Q: The target is an MmcQ/YjbR family DNA-binding protein from Bacteroidota, with this sequence: MDTDTMRDFCLSLKQTTEDIKWDHLCFCVGAKMYIITGFEDNSPTSFKVPEEDFDALTSREGIVQAAHFAKRQWVTVMQRNKLKPKEWEHYINQSYEMVKQKLTKKLRGELGL

The starting design is a 63-residue minibinder: EEESLKEMAKQFKNPKIRYLVLIALRRAAQGMSIESVEKKLSSGSFSESDREIFLEIIKEVLQ

Modelled complex:
């Protein structure tokens, strides 16, 4: 998945915002980040995963514990071609939903989430 | 409209400035300030030609 396609997919998710932080492209919901990626089409990309998925994902070539993120909660896919486009859509949507569900009920109501 | 802006942004060789432009344009369309994006452009290591193209695009869109 190239960067433009990833950006378009993330921005299609309700209440997603974008910014550049730490020299990376970041997508957030309710001011909480759910994916961070480089600008190049095959850059390392990090997202949140459920604990039950962590071992299966990090056993795959090119997928590791995300540096500087909470242990066993975030993975880095070192090259975007390590996942198929439908896998990217699945994991991006899953990370978005996980982050969204941890927002306060009040904030979700205010954002129409 | 978004596809037209993406095509214009391909003029930039530095992909960071491409996404700075796209973020600025989206925020402007939403009535939001672009001051933080302009600051990142000014403090970044970008070519004079890339900065000039950025400012021209922003000026044309924000008239």
């Amino acid at each position: 998945m190239d960067t433009d396609t990833m950006r378009d997919f993330c921005l299609s998710l309700k209440q997603t915002t974008e910014d550049i932080k730490w020299d990376h492209l970041c997508f957030c919901v309710g001011a909480k980040m759910y994916i961070i990626t480089g600008f190049e089409d095959n850059s390392p990309t990090s997202f949140k995963v459920p604990e039950e998925d962590f071992d299966a994902l990090t056993s795959r070539e090119g997928i590791v514990q995300a540096a500087h993120f909470a242990k066993r909660q975030w993975v880095t896919v070192m090259q975007r071609n390590k996942l198929k486009p439908k896998e990217w859509e699945h994991y991006i949507n899953q990370s978005y939903e996980m982050v969204k569900q941890k927002l306060t009920k009040k904030l979700r109501g205010e954002l129409g989430l | 409209e978004e596809e037209s802006l993406k095509e214009m942004a391909k003029q930039f060789k530095n992909p960071k400035i491409r996404y700075l432009v796209l973020i600025a344009l989206r925020r402007a369309a939403q009535g939001m300030s672009i001051e933080s994006v302009e600051k990142k452009l000014s403090s970044g290591s970008f070519s004079e030609s890339d900065r000039e193209i950025f400012l021209e695009i922003i000026k044309e869109v924000l008239q």

Where do the two meet?

A: The site on the target includes the helical residues T3, D4, R7 and L11, the strand residues E18, D19, I20 and L25, and the loop residues D23, F39 and E40. It mixes hydrophobic side chains with mostly acidic charges. The binder lays helix 2 across it, with its Y19 resting against the target's T3, R7, L25 and F39 and hydrogen bonding to D4. Every structure and every judgment about binding here comes from computation, and none from experiment. Each design is compared with the template, meaning the best design so far.

Q: What does P15A/S36H do to the starting design?

A: It comes out behind in the prediction. In helix 2, alanine rests on the target's F39 just as proline does, while position 36 in helix 3 stays out of regular contact. The binder's Y19 even gains a hydrogen bond to the backbone of target D4, so the contacts don't explain the setback.

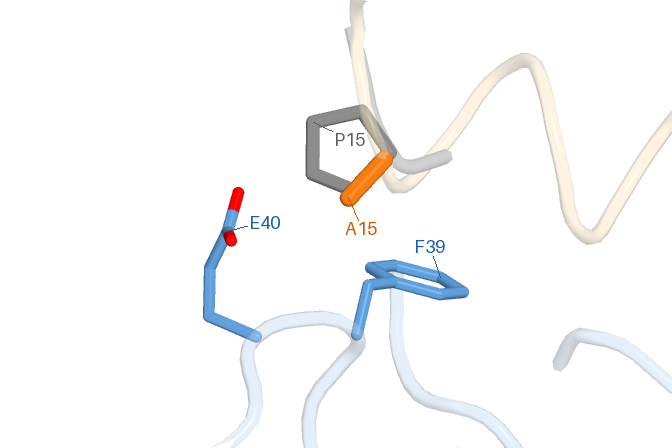
P15A beside target F39 and E40, with the old side chain in gray, the new one in orange and target residues in blue. Only one of the repeated predictions is pictured each time, with dashes for its possible hydrogen bonds; the text counts only contacts that most of the models share.

Q: How about K6Y/R26Y?

A: This pair is predicted to impair binding. The binder's K6, in helix 1, forms a salt bridge with target D8 while lying near the like-charged R7; tyrosine only grazes that arginine. In helix 2, R26 lies against target L11, and tyrosine loses the contact. Either loss could be responsible.

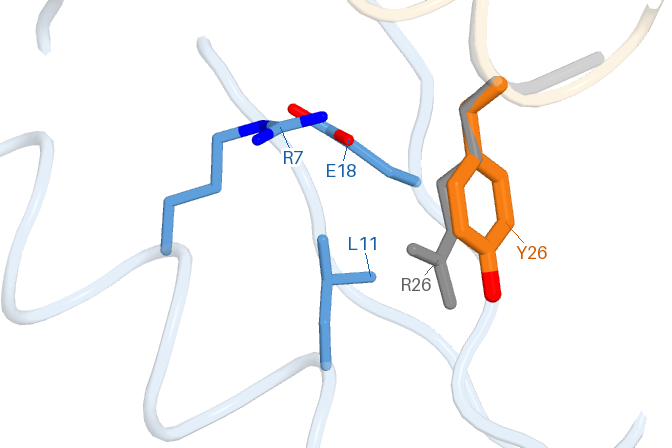
R26Y with target R7, L11 and E18.

Q: And E2Q/P15D/L22T?

A: That design comes out far behind in the prediction. In the template, the binder's loop residue E2 pairs with target R7, L22 leans on the same arginine, and P15 sits on target F39. The variant cannot be placed reliably, so its contacts are unknown. Putting polar groups at two nonpolar contact points is a plausible cause.

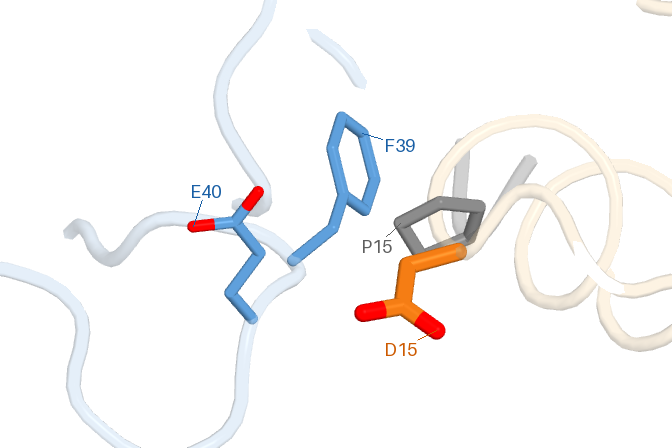
P15D with target F39 and E40.

Q: What happens with K6E/K16Y?

A: It is predicted to impair binding severely, leaving no trustworthy bound arrangement. Both of these binder lysines form salt bridges in the template, K6 with target D8 and K16 with target D23, and K16 also touches the target's I20 and F39. Making the binder more negative probably suits this acidic surface poorly.

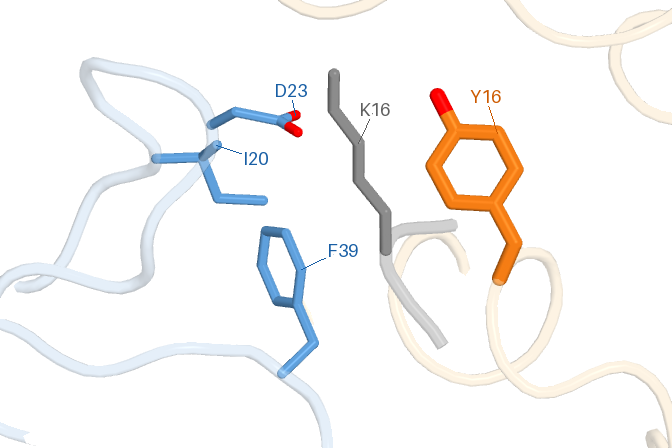
K16Y laid onto the earlier design's pose, with target I20, D23 and F39.

Q: How does E2F/S42R fare?

A: It comes out ahead in the prediction and becomes the template. Replacing the binder's E2 removes a salt bridge with target R7, but also a close approach to the like-charged target D8. Neither the phenylalanine nor position 42 in helix 3 makes lasting contact, and binder K6 loses its bridge to D8. A more positive binder may help, though no new contact accounts for the gain.

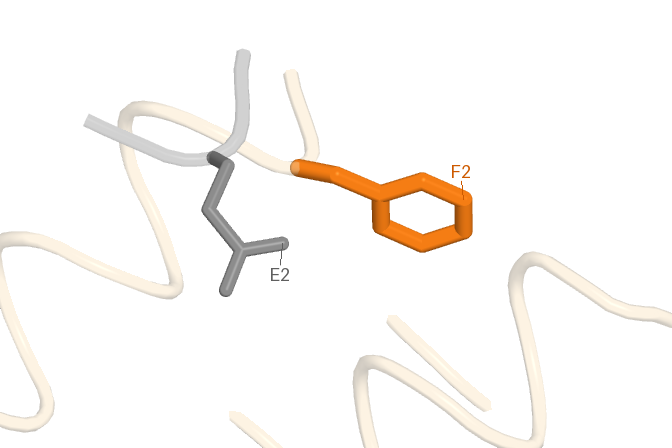
E2F, with the old binder laid onto the new pose and no target residue near enough to draw.

Q: What about L20F/K40M?

A: The prediction puts it far behind, with no dependable placement on the target. In the template, binder L20 nestles against target I20, and K40 reaches from helix 3 to hydrogen bond with that residue's backbone. Methionine cannot donate this bond, and phenylalanine may be too bulky, but the two effects cannot be separated.

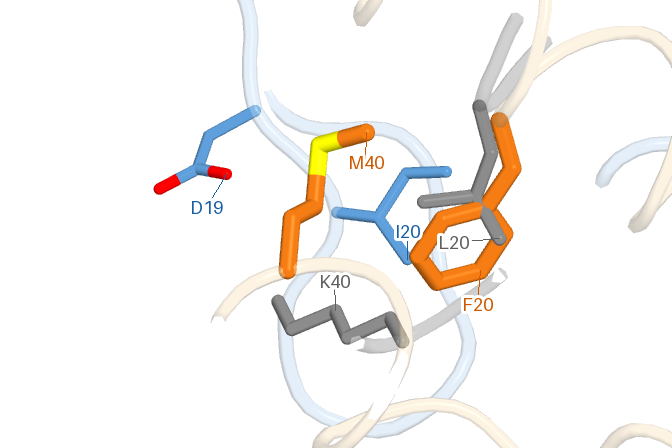
L20F/K40M with target D19 and I20.

Q: And K16E/L22A?

A: These replacements are predicted to impair binding. Glutamate at binder position 16 still touches target F39, but puts a negative charge beside target D23 where lysine has a salt bridge. At position 22, alanine only brushes the target's R7 and E18, whereas leucine sits firmly on R7. Both repulsion and lost packing may contribute.

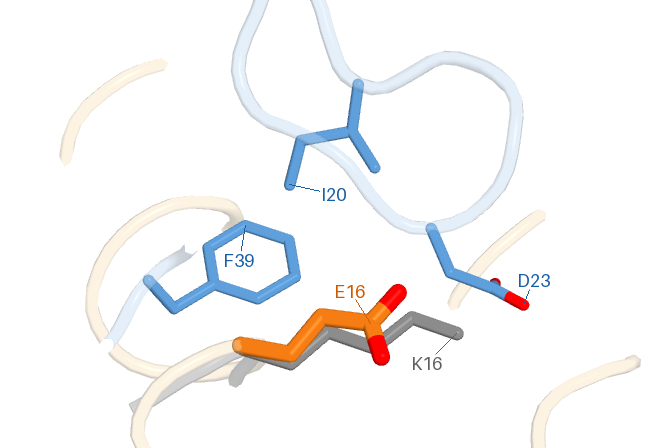
K16E with target I20, D23 and F39.

Q: What does R18K/M32Q do?

A: It is predicted to improve binding, and both replacements join the template. Binder R18, which pairs with target D4 in the starting design, only skims it by this stage; lysine restores the salt bridge from helix 2. Loop position 32 has no regular contact either way. The bridge is the likelier explanation, although neither replacement is tested alone.

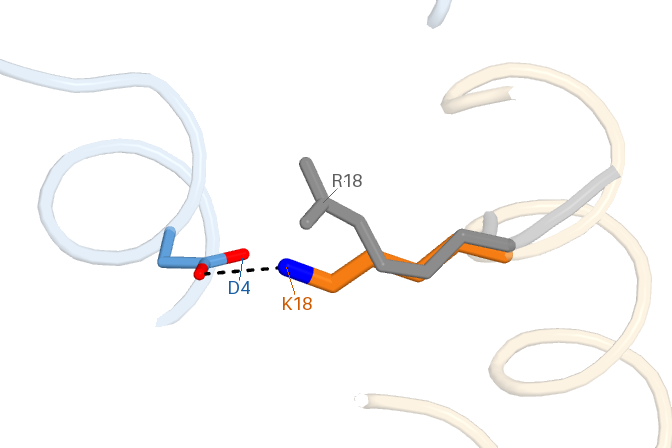
R18K with target D4.

Q: How does S36H/V37M compare?

A: It comes out behind in the prediction. Neither of these helix 3 positions engages the target in the template, and afterward the methionine merely grazes target D19. Meanwhile the binder's K40 loses both its salt bridge with D19 and its hydrogen bond to the backbone of target I20. The replacements seem to disturb a useful neighbor.

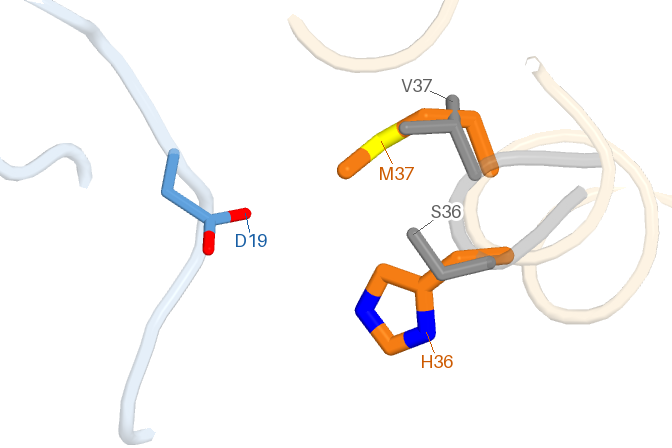
S36H/V37M with target D19.

Q: What about I23Y?

A: Tyrosine here is predicted to impair binding. Like isoleucine, it lies across the target's strand at E18, D19 and I20, and it adds a hydrogen bond to D19. However, the binder's R27 and K40 both lose their salt bridges to D19, and R27 also loses its bond to the backbone of target E18. The larger ring apparently displaces more valuable interactions than it supplies.

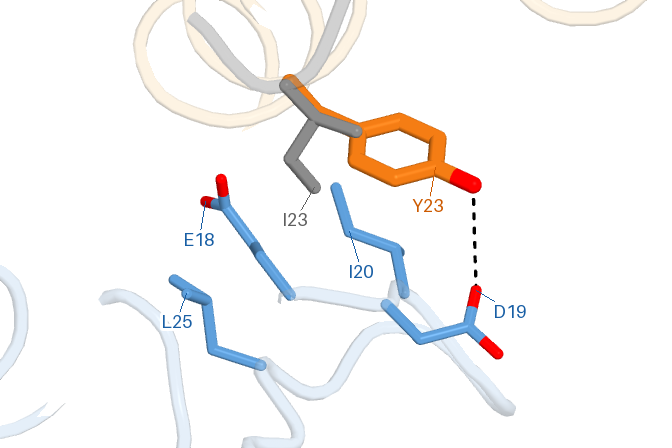
I23Y with target E18, D19, I20 and L25.

Q: And L22W?

A: This design falls far behind in the prediction. The binder's leucine fits against target R7, whose long side chain offers some nonpolar surface. Tryptophan, despite its size, makes only glancing contact with the target's R7 and E18. Shape therefore seems to matter here beyond hydrophobicity alone.

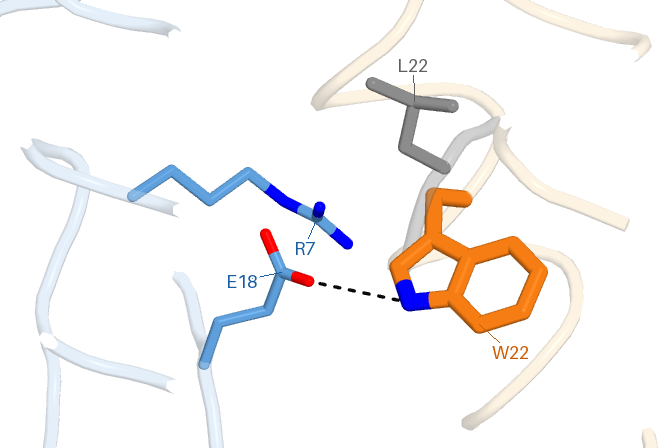
L22W with target R7 and E18.

Q: What happens with V37M/K39R?

A: It comes out behind in the prediction. Methionine again brushes target D19, which valine does not regularly reach, and binder position 39 in helix 3 has no lasting contact as lysine or arginine. These contacts offer no clear reason.

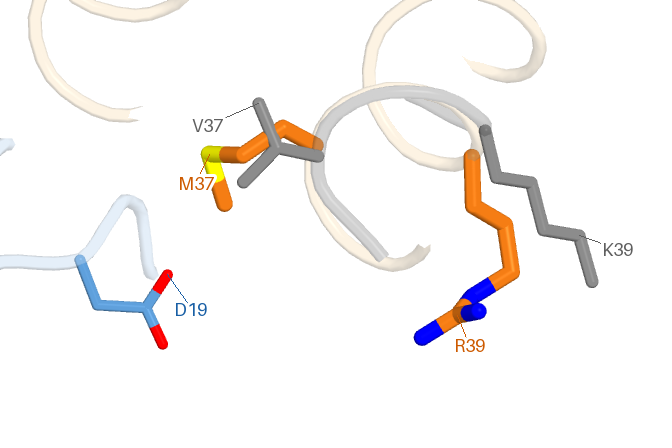
V37M/K39R with target D19.

Q: How does K16A fare?

A: It is predicted to impair binding greatly. Alanine keeps the contact with target F39 but gives up both the packing and the salt bridge with target D23. The binder's Y19 also loses a hydrogen bond to the backbone of target D4. As a lone replacement, this points to a need for a long, positive side chain facing D23.

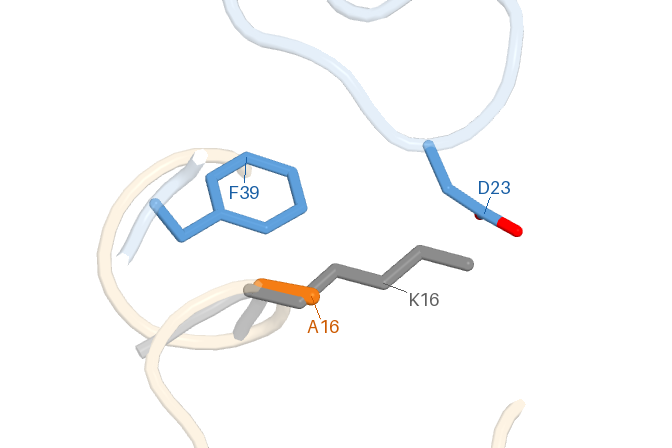
K16A with target D23 and F39.

Q: What about R26M?

A: Methionine leaves the design far behind in the prediction. The binder's arginine rests against target L11, whereas methionine only skims the target's L11 and R7, and binder Y19 again loses its bond to the D4 backbone. Arginine's reach or charge may matter, even though its partner is hydrophobic.

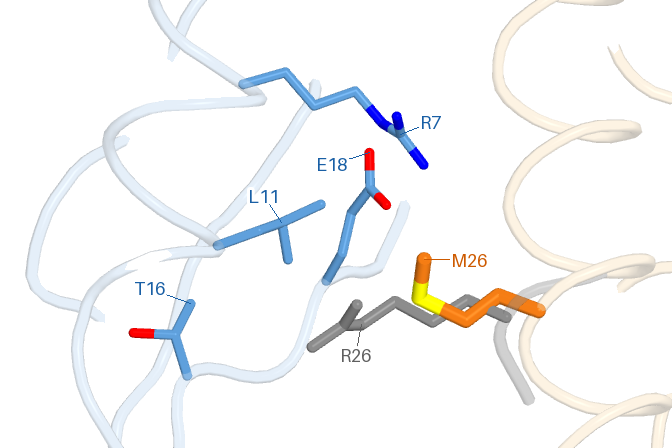
R26M with target R7, L11, T16 and E18.

Q: And R27N?

A: That replacement is predicted to impair binding. From helix 2, the binder's R27 forms a salt bridge with target D19 and a hydrogen bond to the backbone of target E18. Asparagine keeps neither, presumably because it is short and neutral. Binder Y19's bond to the target backbone is lost here too.

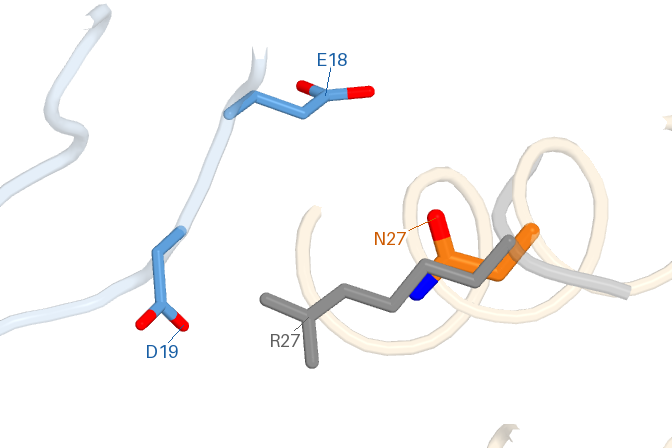
R27N with target E18 and D19.

Q: What does P15A/A24L/S45D do?

A: It comes out ahead in the prediction, and all three replacements enter the template. Alanine preserves proline's contact with target F39, while binder positions 24, in helix 2, and 45, in a loop, make no regular contact before or after. The gain is unexplained by the contacts. P15A also appears in a design that falls behind, so it cannot simply take the credit.

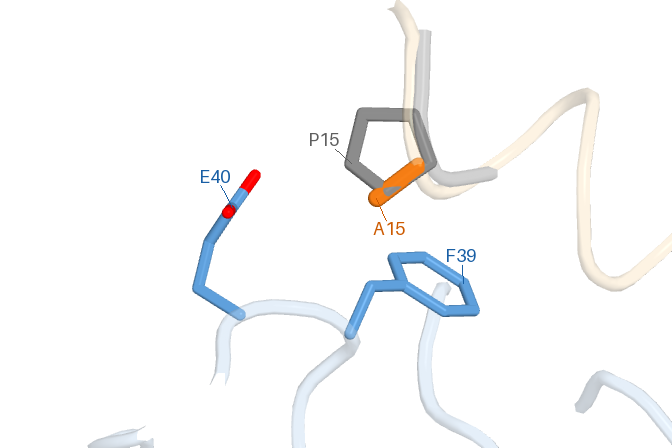
P15A with target F39 and E40.

Q: How about K16R/L22K/K40A?

A: This combination is predicted to impair binding sharply. Arginine at binder position 16 retains the bridge to target D23 and the contact with F39. Lysine at 22 still lies on target R7 but brings like charges together, and alanine at 40 loses the bonds to target D19 and I20. Those two changes are the likelier culprits, and a new salt bridge from binder R26 to target E18 does not compensate.

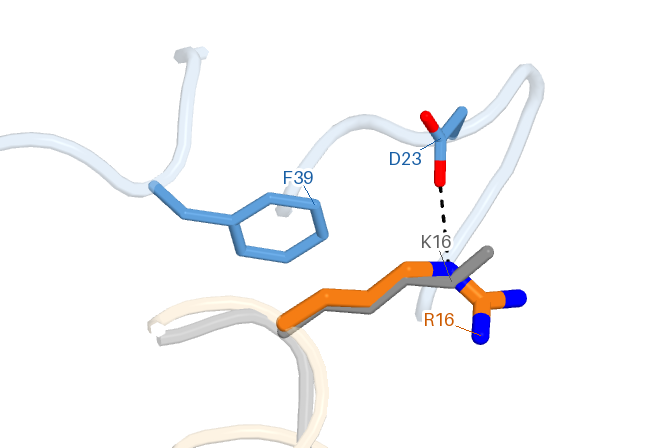
K16R with target D23 and F39.

Q: And A15L?

A: Leucine is predicted to improve binding, and it is kept. Where the binder's alanine touches only target F39, leucine reaches both F39 and E40. Since nothing else is replaced, the gain belongs to this position, probably through fuller coverage of that target loop.

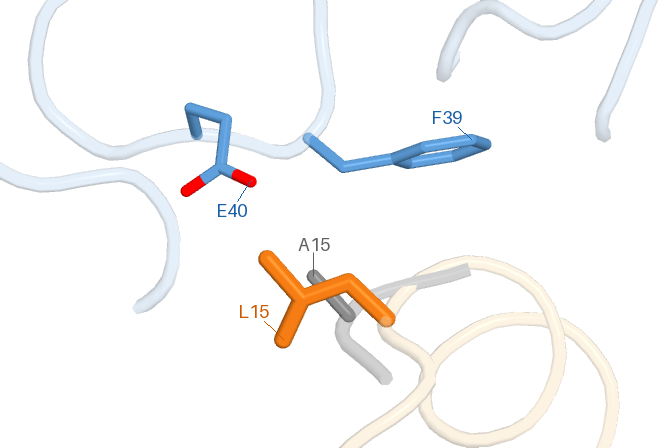
A15L with target F39 and E40.

Q: Which design is best overall?

A: The one carrying E2F/P15L/R18K/A24L/M32Q/S42R/S45D, which comes out far ahead of the start in the prediction and has a confidently modelled interface. Its sequence is: EFESLKEMAKQFKNLKIKYLVLILLRRAAQGQSIESVEKKLRSGDFSESDREIFLEIIKEVLQ

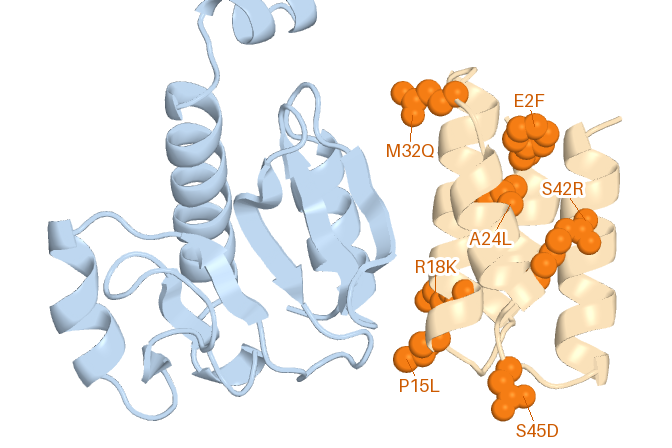
The final complex, with the target in pale blue, the binder in pale orange and side chains that differ from the start as orange spheres.

Q: So what does this target want from a binder?

A: The predictions favor a helix with a well-fitted, largely nonpolar face. Binder L15 covers target F39 and E40, binder L22 rests on target R7, and binder I23 lies along the target's strand from E18 to I20. The binder's Y19 and L20 complete that face, though Y19 is never replaced and L20 never alone.

Around it, they favor long, positive side chains. The binder's K16 pairs with target D23, its K18 with target D4, and its R27 and K40 with target D19, while those last two also hydrogen bond to the strand's backbone. Arginine is also preferred at binder position 26, against target L11.

They disfavor removing those positive side chains, placing like charges beside the target's D23 or R7, and putting large aromatic rings at binder positions 22 or 23. Both designs with methionine at binder position 37, near target D19, also fall behind. Added bulk is most clearly favored at position 15, where it extends the contact and leaves the surrounding salt bridges in place.